Biochemist: The target is a response regulatory domain-containing protein from Ignavibacteria: MEAKPKILVLEDDDIIKQVYRALFTKTSEFDLVFCKNDTEIQEELAKNHFDLFLIDLGLGQGKDGVEIIRDLRQIEEYRTTPIMVITAYTTMKDERDCLIAGATKFIRKPFDNNKIRNEIKNLTANIS

The starting nanobody, numbered sequentially along its chain, is: QVQLVESGGALVQPGGSLRLSCAASGFTISISVMRWYRQAPGKEREWVAGMATYYNITSYEDSVKGRFTISRDDARNTVYLQMNSLKPEDTAVYYCNVRIRGEYWGQGTQVTVSS

Folding the sequences together gives this model.
Amino acid sequence: MEAKPKILVLEDDDIIKQVYRALFTKTSEFDLVFCKNDTEIQEELAKNHFDLFLIDLGLGQGKDGVEIIRDLRQIEEYRTTPIMVITAYTTMKDERDCLIAGATKFIRKPFDNNKIRNEIKNLTANIS
Amino acid sequence: QVQLVESGGALVQPGGSLRLSCAASGFTISISVMRWYRQAPGKEREWVAGMATYYNITSYEDSVKGRFTISRDDARNTVYLQMNSLKPEDTAVYYCNVRIRGEYWGQGTQVTVSS
């Protein structure tokens, strides 16, 4: 993709969506597409190509996140695409299960905005 | 090697129907995202419909929703676009697309809707 990278963001809270939008306001470096659930992810995949997935999980959603990640990795288009998991709470088992399912990076909330921006830039630097 | 071959394009009257085929080789469509695009003369190529086949989920551009249906035949490794209630503005070359560590396009098939 020669256009700016497109990022799919799983998040259903309007305030949190604005936090993610604010991370990139100064440069408009990325196209963000927000999905509130797995069904919306599936519909977006039929239309758009994504260069990174940002999976923002709430408390106790680790199992749903693992399933979403595992399913994404079954799709040839996304076999190696970066998947970042961001969550307020995690056990070591939740983190391990996400990584085994195919997550690229696991980040706990609260997070430093600069850290998230830098990780996204690093993970998308090799988009071609 | 990945290859996509579209067929089925024709001249049809407004209100008519046409079924396009995209025969795929070099990969398995059941784990791919298969998309149809079209390009009218002098215009940019635009997305028309897609199928995330692993999920069995389809999506359509607004102007074709309700008139076009994307489907598949895994045994033939082929994706179809059923186009009903065709309008002159549907006139375009139709392309099949897949991304597998690179973007691949077919050669296209011409659809012309004219009285």

Structural biologist: All structures and changes in binding discussed here are computed, not measured.

Biochemist: What happens with G50P and Y55L in the nanobody's CDR2?

Structural biologist: The variant scores far below the start and has no reliable binding pose. Gly50 lay near the target's Ala46, while Tyr55 covered its Gln42, Leu45, Asp71 and Ile75. Proline may distort the backbone, but the two effects cannot be separated.

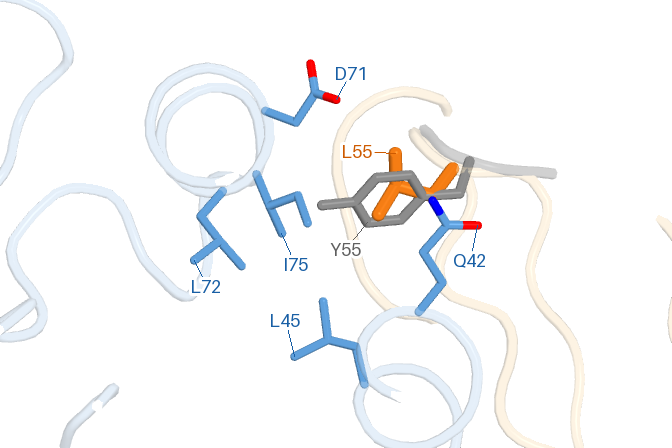
Y55L, overlaid on the earlier pose near Gln42, Leu45, Asp71 and Ile75, with the old side chain gray, the new one orange and target residues blue. These views use one predicted model apiece and draw its polar contacts as dashes; only those that persist from model to model count as bonds in the text.

Biochemist: And V33F, Y54V, Y55I and R99K together?

Structural biologist: Predicted affinity is far lower, with no dependable pose. The original residues span all three CDRs: Val33 met the target's Ala46, Tyr54 and Tyr55 its Asp71 region, and Arg99 its His49 and Glu77. No single mutation can be blamed.

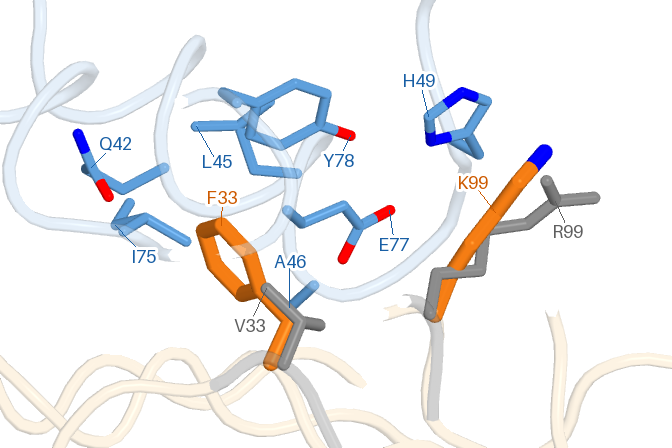
V33F and R99K near the target's Ala46, His49 and Glu77.

Biochemist: What about S32N, in CDR1?

Structural biologist: It is predicted to bind more tightly and becomes the working design. Serine made no lasting contact, whereas asparagine hydrogen-bonds to the target's Glu76, probably because its amide reaches farther.

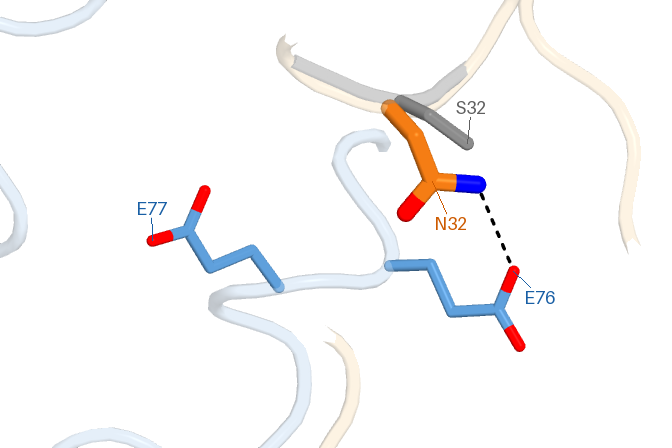
S32N beside the target's Glu76 and Glu77.

Biochemist: How does Y55F fare?

Structural biologist: It scores above the working design and is kept. The ring still rests against the target's Gln42, Asp71 and Ile75, though no longer Leu45. Tyrosine's hydroxyl had no hydrogen-bond partner on the target, so removing it may make the ring easier to bury.

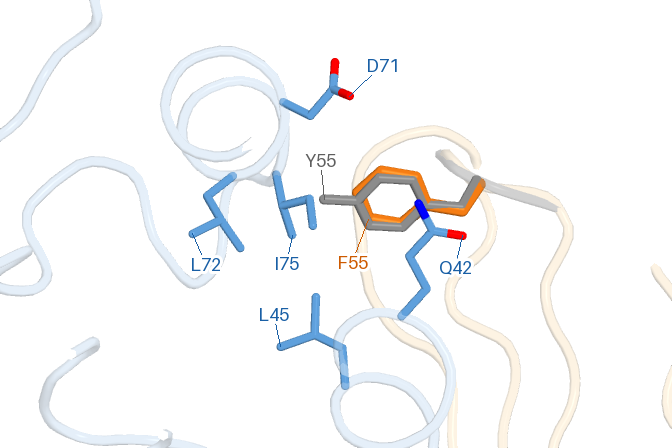
Y55F among the target's Gln42, Leu45, Asp71 and Ile75.

Biochemist: And I57W, also in CDR2?

Structural biologist: That variant is predicted to bind more weakly. Isoleucine lay against the target's Gln42 and Glu43; tryptophan hydrogen-bonds to Gln42 and trades Glu43 for Leu45. Despite gains elsewhere, the nanobody's Ala52, Tyr54 and Phe55 lose their packing with Ala46, Asp71 and Gln42, respectively, suggesting that the bulky ring displaces its neighbors.

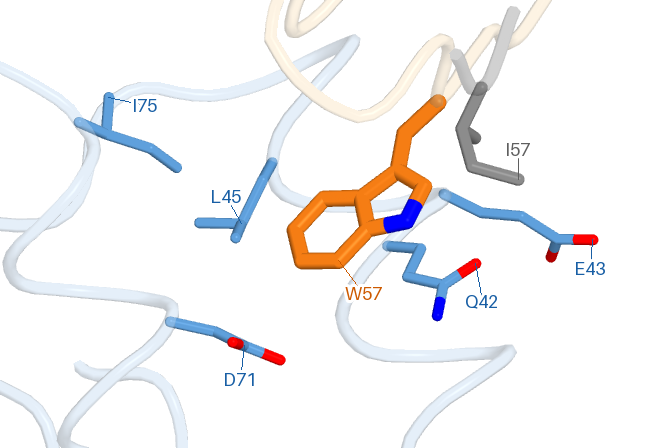
I57W near the target's Gln42, Glu43 and Leu45.

Biochemist: Suppose I57T is paired with V33I.

Structural biologist: Predicted affinity is higher, and both carry forward. Where Val33 met only the target's Ala46, isoleucine also reaches Leu45, Ile75 and Tyr78, a nonpolar patch suited to its extra carbon. Thr57 keeps the Gln42 and Glu43 contacts and adds a hydrogen bond to Gln42. The nanobody's framework Trp47 also gains one to the Ala46 backbone. Either mutation could be responsible.

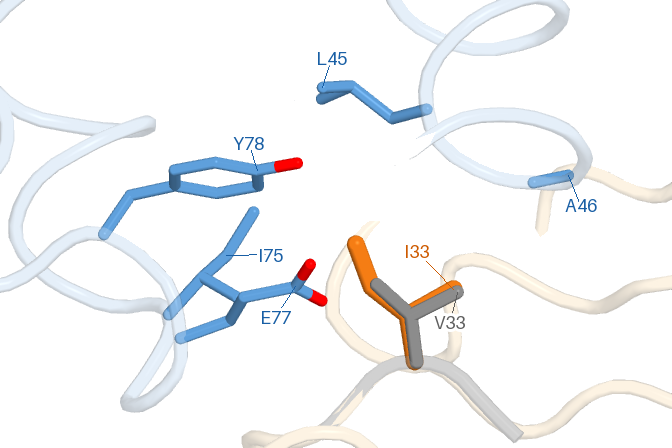
V33I with the target's Leu45, Ala46, Ile75 and Tyr78.

Biochemist: What does A52L do in CDR2?

Structural biologist: It scores level with the working design and is not adopted. Leucine presses against the target's Gln42, Leu45 and Ala46, which alanine only grazed. However, the nanobody's Ile33 loses Ala46 and Tyr78, and its Arg35 loses a hydrogen bond to the Lys47 backbone, so gains and losses may cancel.

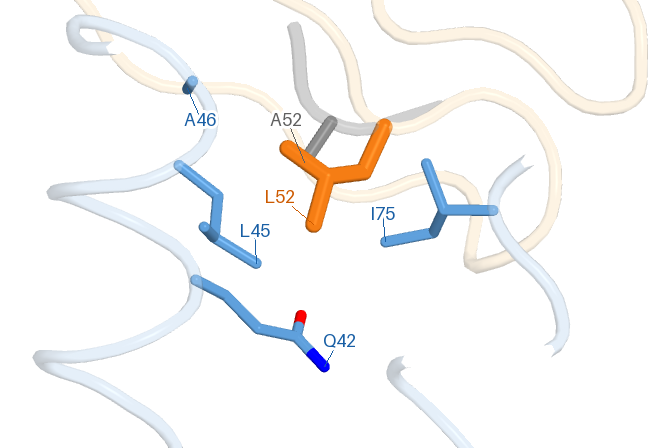
A52L facing the target's Gln42, Leu45 and Ala46.

Biochemist: And A52L combined with T53V, Y54L and I100R?

Structural biologist: This combination is predicted to bind more tightly and becomes the working design. Leu52 makes the same contacts as before, while residue 53 stays clear of the target. Leu54 keeps the target's Gln74 but gives up tyrosine's packing and hydrogen bond with Asp71. In CDR3, Arg100 retains isoleucine's contact with Glu76 and adds a salt bridge. That charge pairing looks favorable, but this variant does not isolate it.

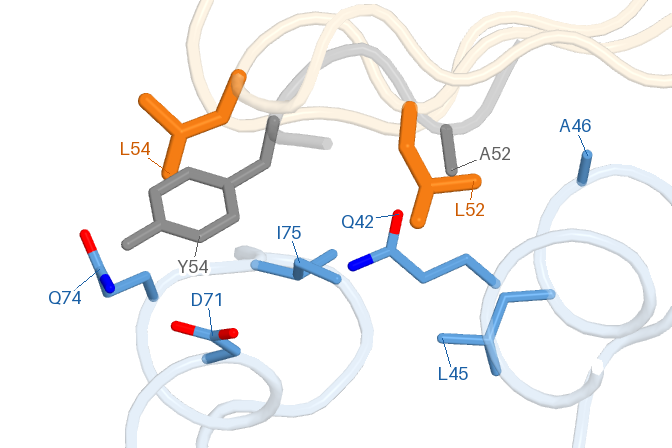
A52L and Y54L near the target's Gln42, Leu45, Ala46, Asp71 and Gln74.

Biochemist: What does R100S do on its own?

Structural biologist: Predicted affinity is essentially unchanged, and Arg100 stays. Serine loses the salt bridge and hardly reaches the target's Glu76. The bridge therefore seems to add little, perhaps because water competes for both charges.

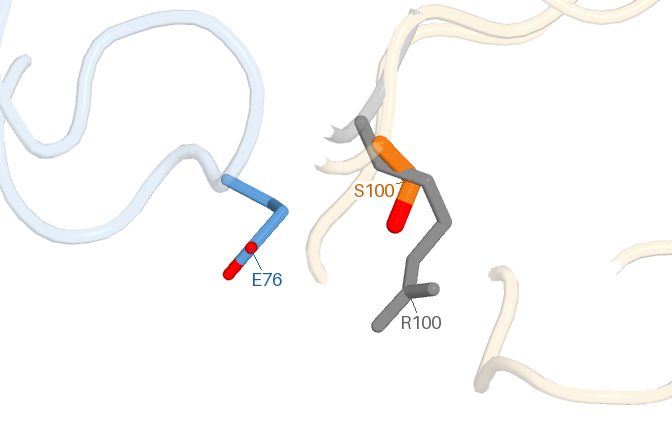
R100S beside the target's Glu76.

Biochemist: How about I31A, R35L, G50D and R100Y?

Structural biologist: The variant scores far below the working design, without a credible pose. Ile31 and Arg100 both contacted the target's Glu76. Arg35, in CDR1, hydrogen-bonded to the target's backbone at Leu45, Ala46 and Asn48 and formed a salt bridge with Glu77; leucine's side chain can do neither. Asp50 may also put a charge in a cramped spot, though individual effects remain unresolved.

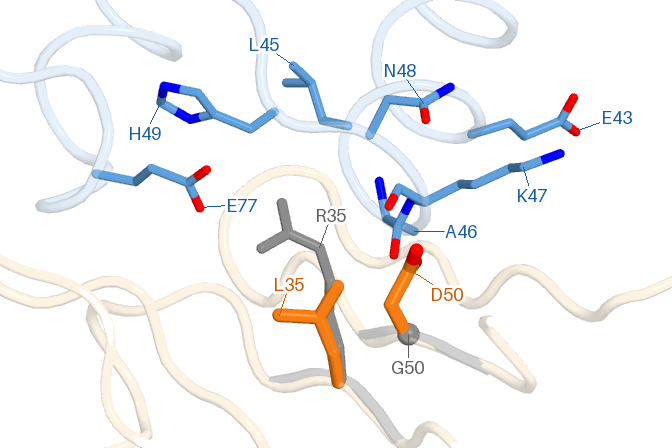
R35L and G50D, overlaid on the earlier pose near the target's Leu45, Ala46, Asn48 and Glu77.

Biochemist: And I31N, F55L, T57M and R100S?

Structural biologist: Predicted binding is about the same, so the working design stands. Asn31 loses isoleucine's packing but keeps the backbone hydrogen bond to the target's Glu76. Leu55 exchanges Asp71 and Ile75 for Gln42, Met57 touches Gln42 and Glu43 without threonine's hydrogen bond, and Ser100 again drops the salt bridge. These positions appear tolerant, although opposing effects could be hidden.

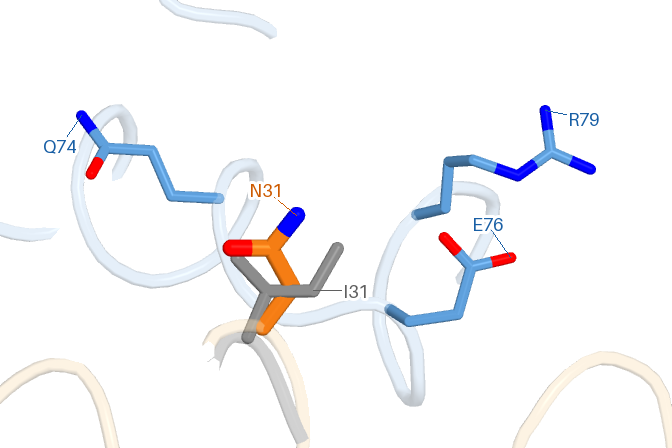
I31N near the target's Gln74, Glu76 and Arg79.

Biochemist: What about I31V alone?

Structural biologist: It scores on a par with the working design, which keeps Ile31. Valine loses the packing against the target's Glu76, but the hydrogen bond between their backbones persists. The main chain seems to matter more here than the side chain.

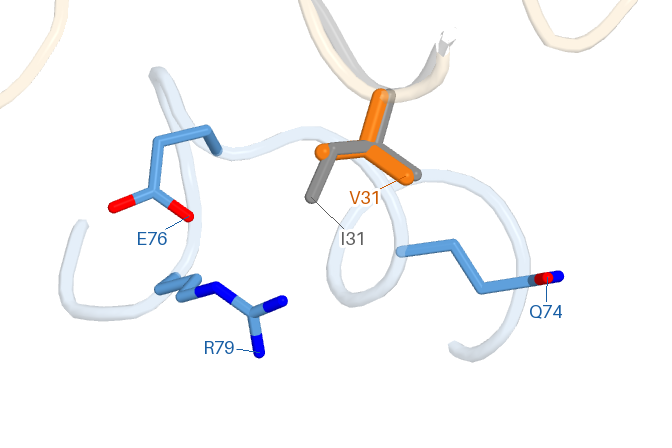
I31V near the target's Gln74, Glu76 and Arg79.

Biochemist: What comes of N32F with L52P?

Structural biologist: The variant is predicted to bind far more weakly, and its placement is uncertain. In the working design, Asn32 now simply rests against the target's Glu76, while Leu52 covers Gln42, Leu45 and Ala46. A large nonpolar ring may suit the glutamate poorly, or proline may bend CDR2 out of shape.

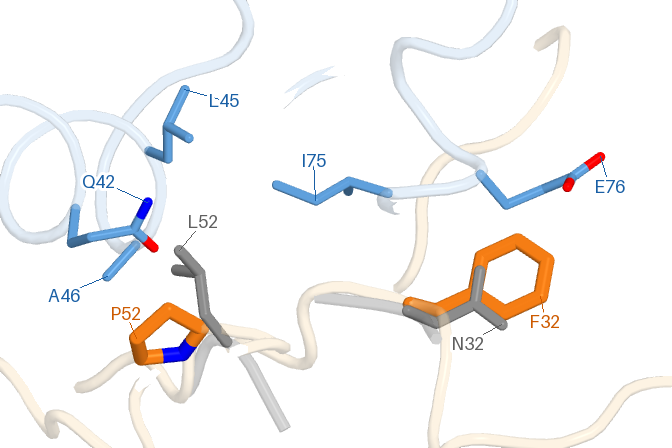
L52P and N32F near the target's Gln42, Leu45, Ala46 and Glu76.

Biochemist: And R35Y by itself?

Structural biologist: Predicted affinity is lower. Tyrosine keeps the hydrogen bond to the target's Leu45 backbone and leans on Ala46 and Lys47, but loses the bonds to Ala46 and Asn48 and the Glu77 salt bridge. The nanobody's Arg101 also ends up near the target's like-charged Arg79. Arginine probably suits position 35 because its positive, hydrogen-donating tip complements both the carbonyls at a helix end and the nearby glutamate.

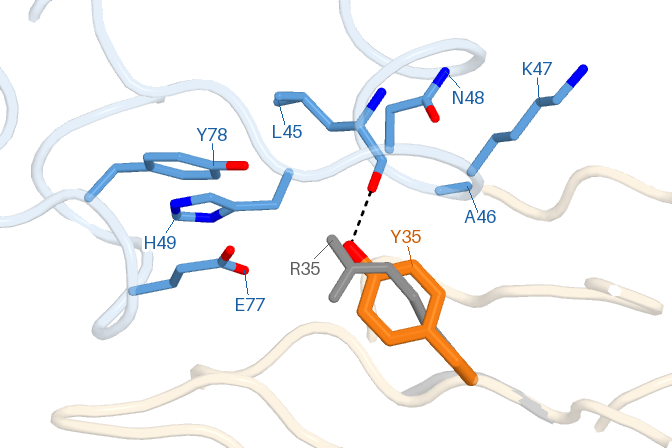
R35Y with the target's Leu45, Ala46, Lys47, Asn48 and Glu77.

Biochemist: How do G50K and R99Y fare?

Structural biologist: They score far below the working design, and no trustworthy pose emerges. Arg99 lay against the target's His49 and Glu77, and tyrosine removes its positive charge. Lysine may not fit where Gly50 approached the target's Ala46. Every variant replacing that glycine has scored far lower, though always with other mutations present.

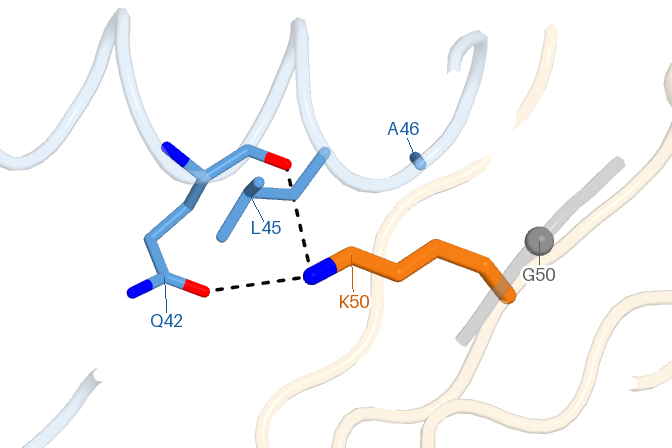
G50K near the target's Gln42, Leu45 and Ala46.

Biochemist: And S59R, in CDR2?

Structural biologist: Predicted affinity barely moves, so Ser59 stays. Serine only skimmed the target's Glu43 and Ala46. Arginine hydrogen-bonds to the Glu43 backbone and forms a salt bridge with Glu44, but also lies against Lys47, whose positive charge may offset those gains.

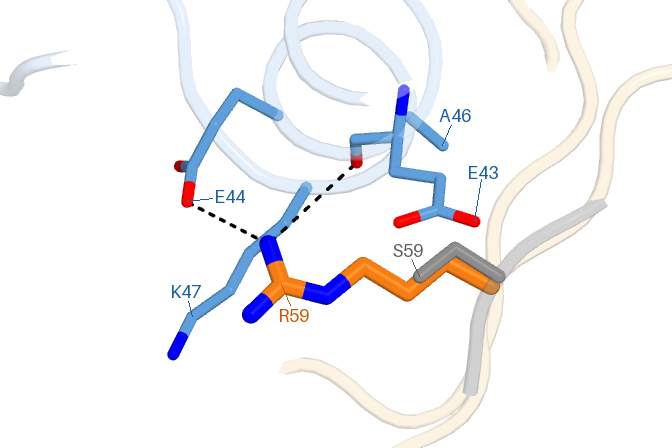
S59R among the target's Glu43, Glu44 and Lys47.

Biochemist: Which design comes out best overall?

Structural biologist: The one carrying S32N, V33I, A52L, T53V, Y54L, Y55F, I57T and I100R. It is predicted to bind far more tightly than the start, with a confidently modelled interface. Its sequence is: QVQLVESGGALVQPGGSLRLSCAASGFTISINIMRWYRQAPGKEREWVAGMLVLFNTTSYEDSVKGRFTISRDDARNTVYLQMNSLKPEDTAVYYCNVRRRGEYWGQGTQVTVSS

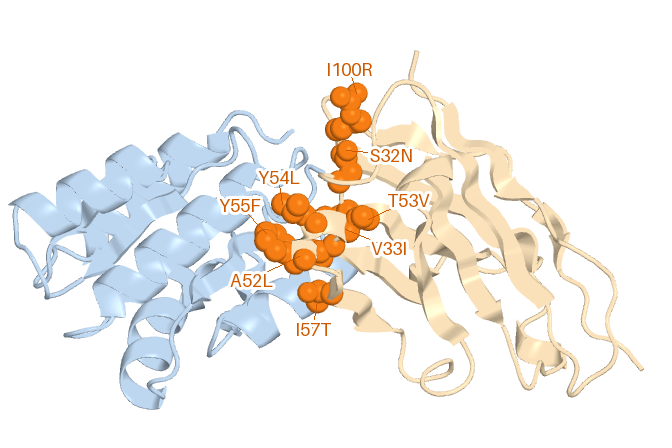
The final complex, with the target pale blue, the nanobody pale orange and side chains that differ from the start as orange spheres.

Biochemist: So what does this target want from a binder?

Structural biologist: The predictions favor arginine at nanobody position 35, engaging the target's Leu45–Asn48 backbone and Glu77, with framework Trp47 against Ala46 and Lys47. They favor nonpolar cover for the target's Leu45, Ala46 and Ile75, supplied by Ile33, Leu52 and Phe55, with phenylalanine preferred to tyrosine. The target's Glu76 is well served by Asn32 and the backbone of residue 31, and its Gln42 by a modest side chain such as Thr57.

Side chains at nanobody positions 31, 59 and 100 look more flexible, and salt bridges from the latter two bring no clear predicted gain. The predictions argue against tryptophan at 57 and tyrosine at 35. More tentatively, since the evidence comes from combined mutations, they favor keeping Gly50 and Arg99 and avoiding proline at 50 and 52.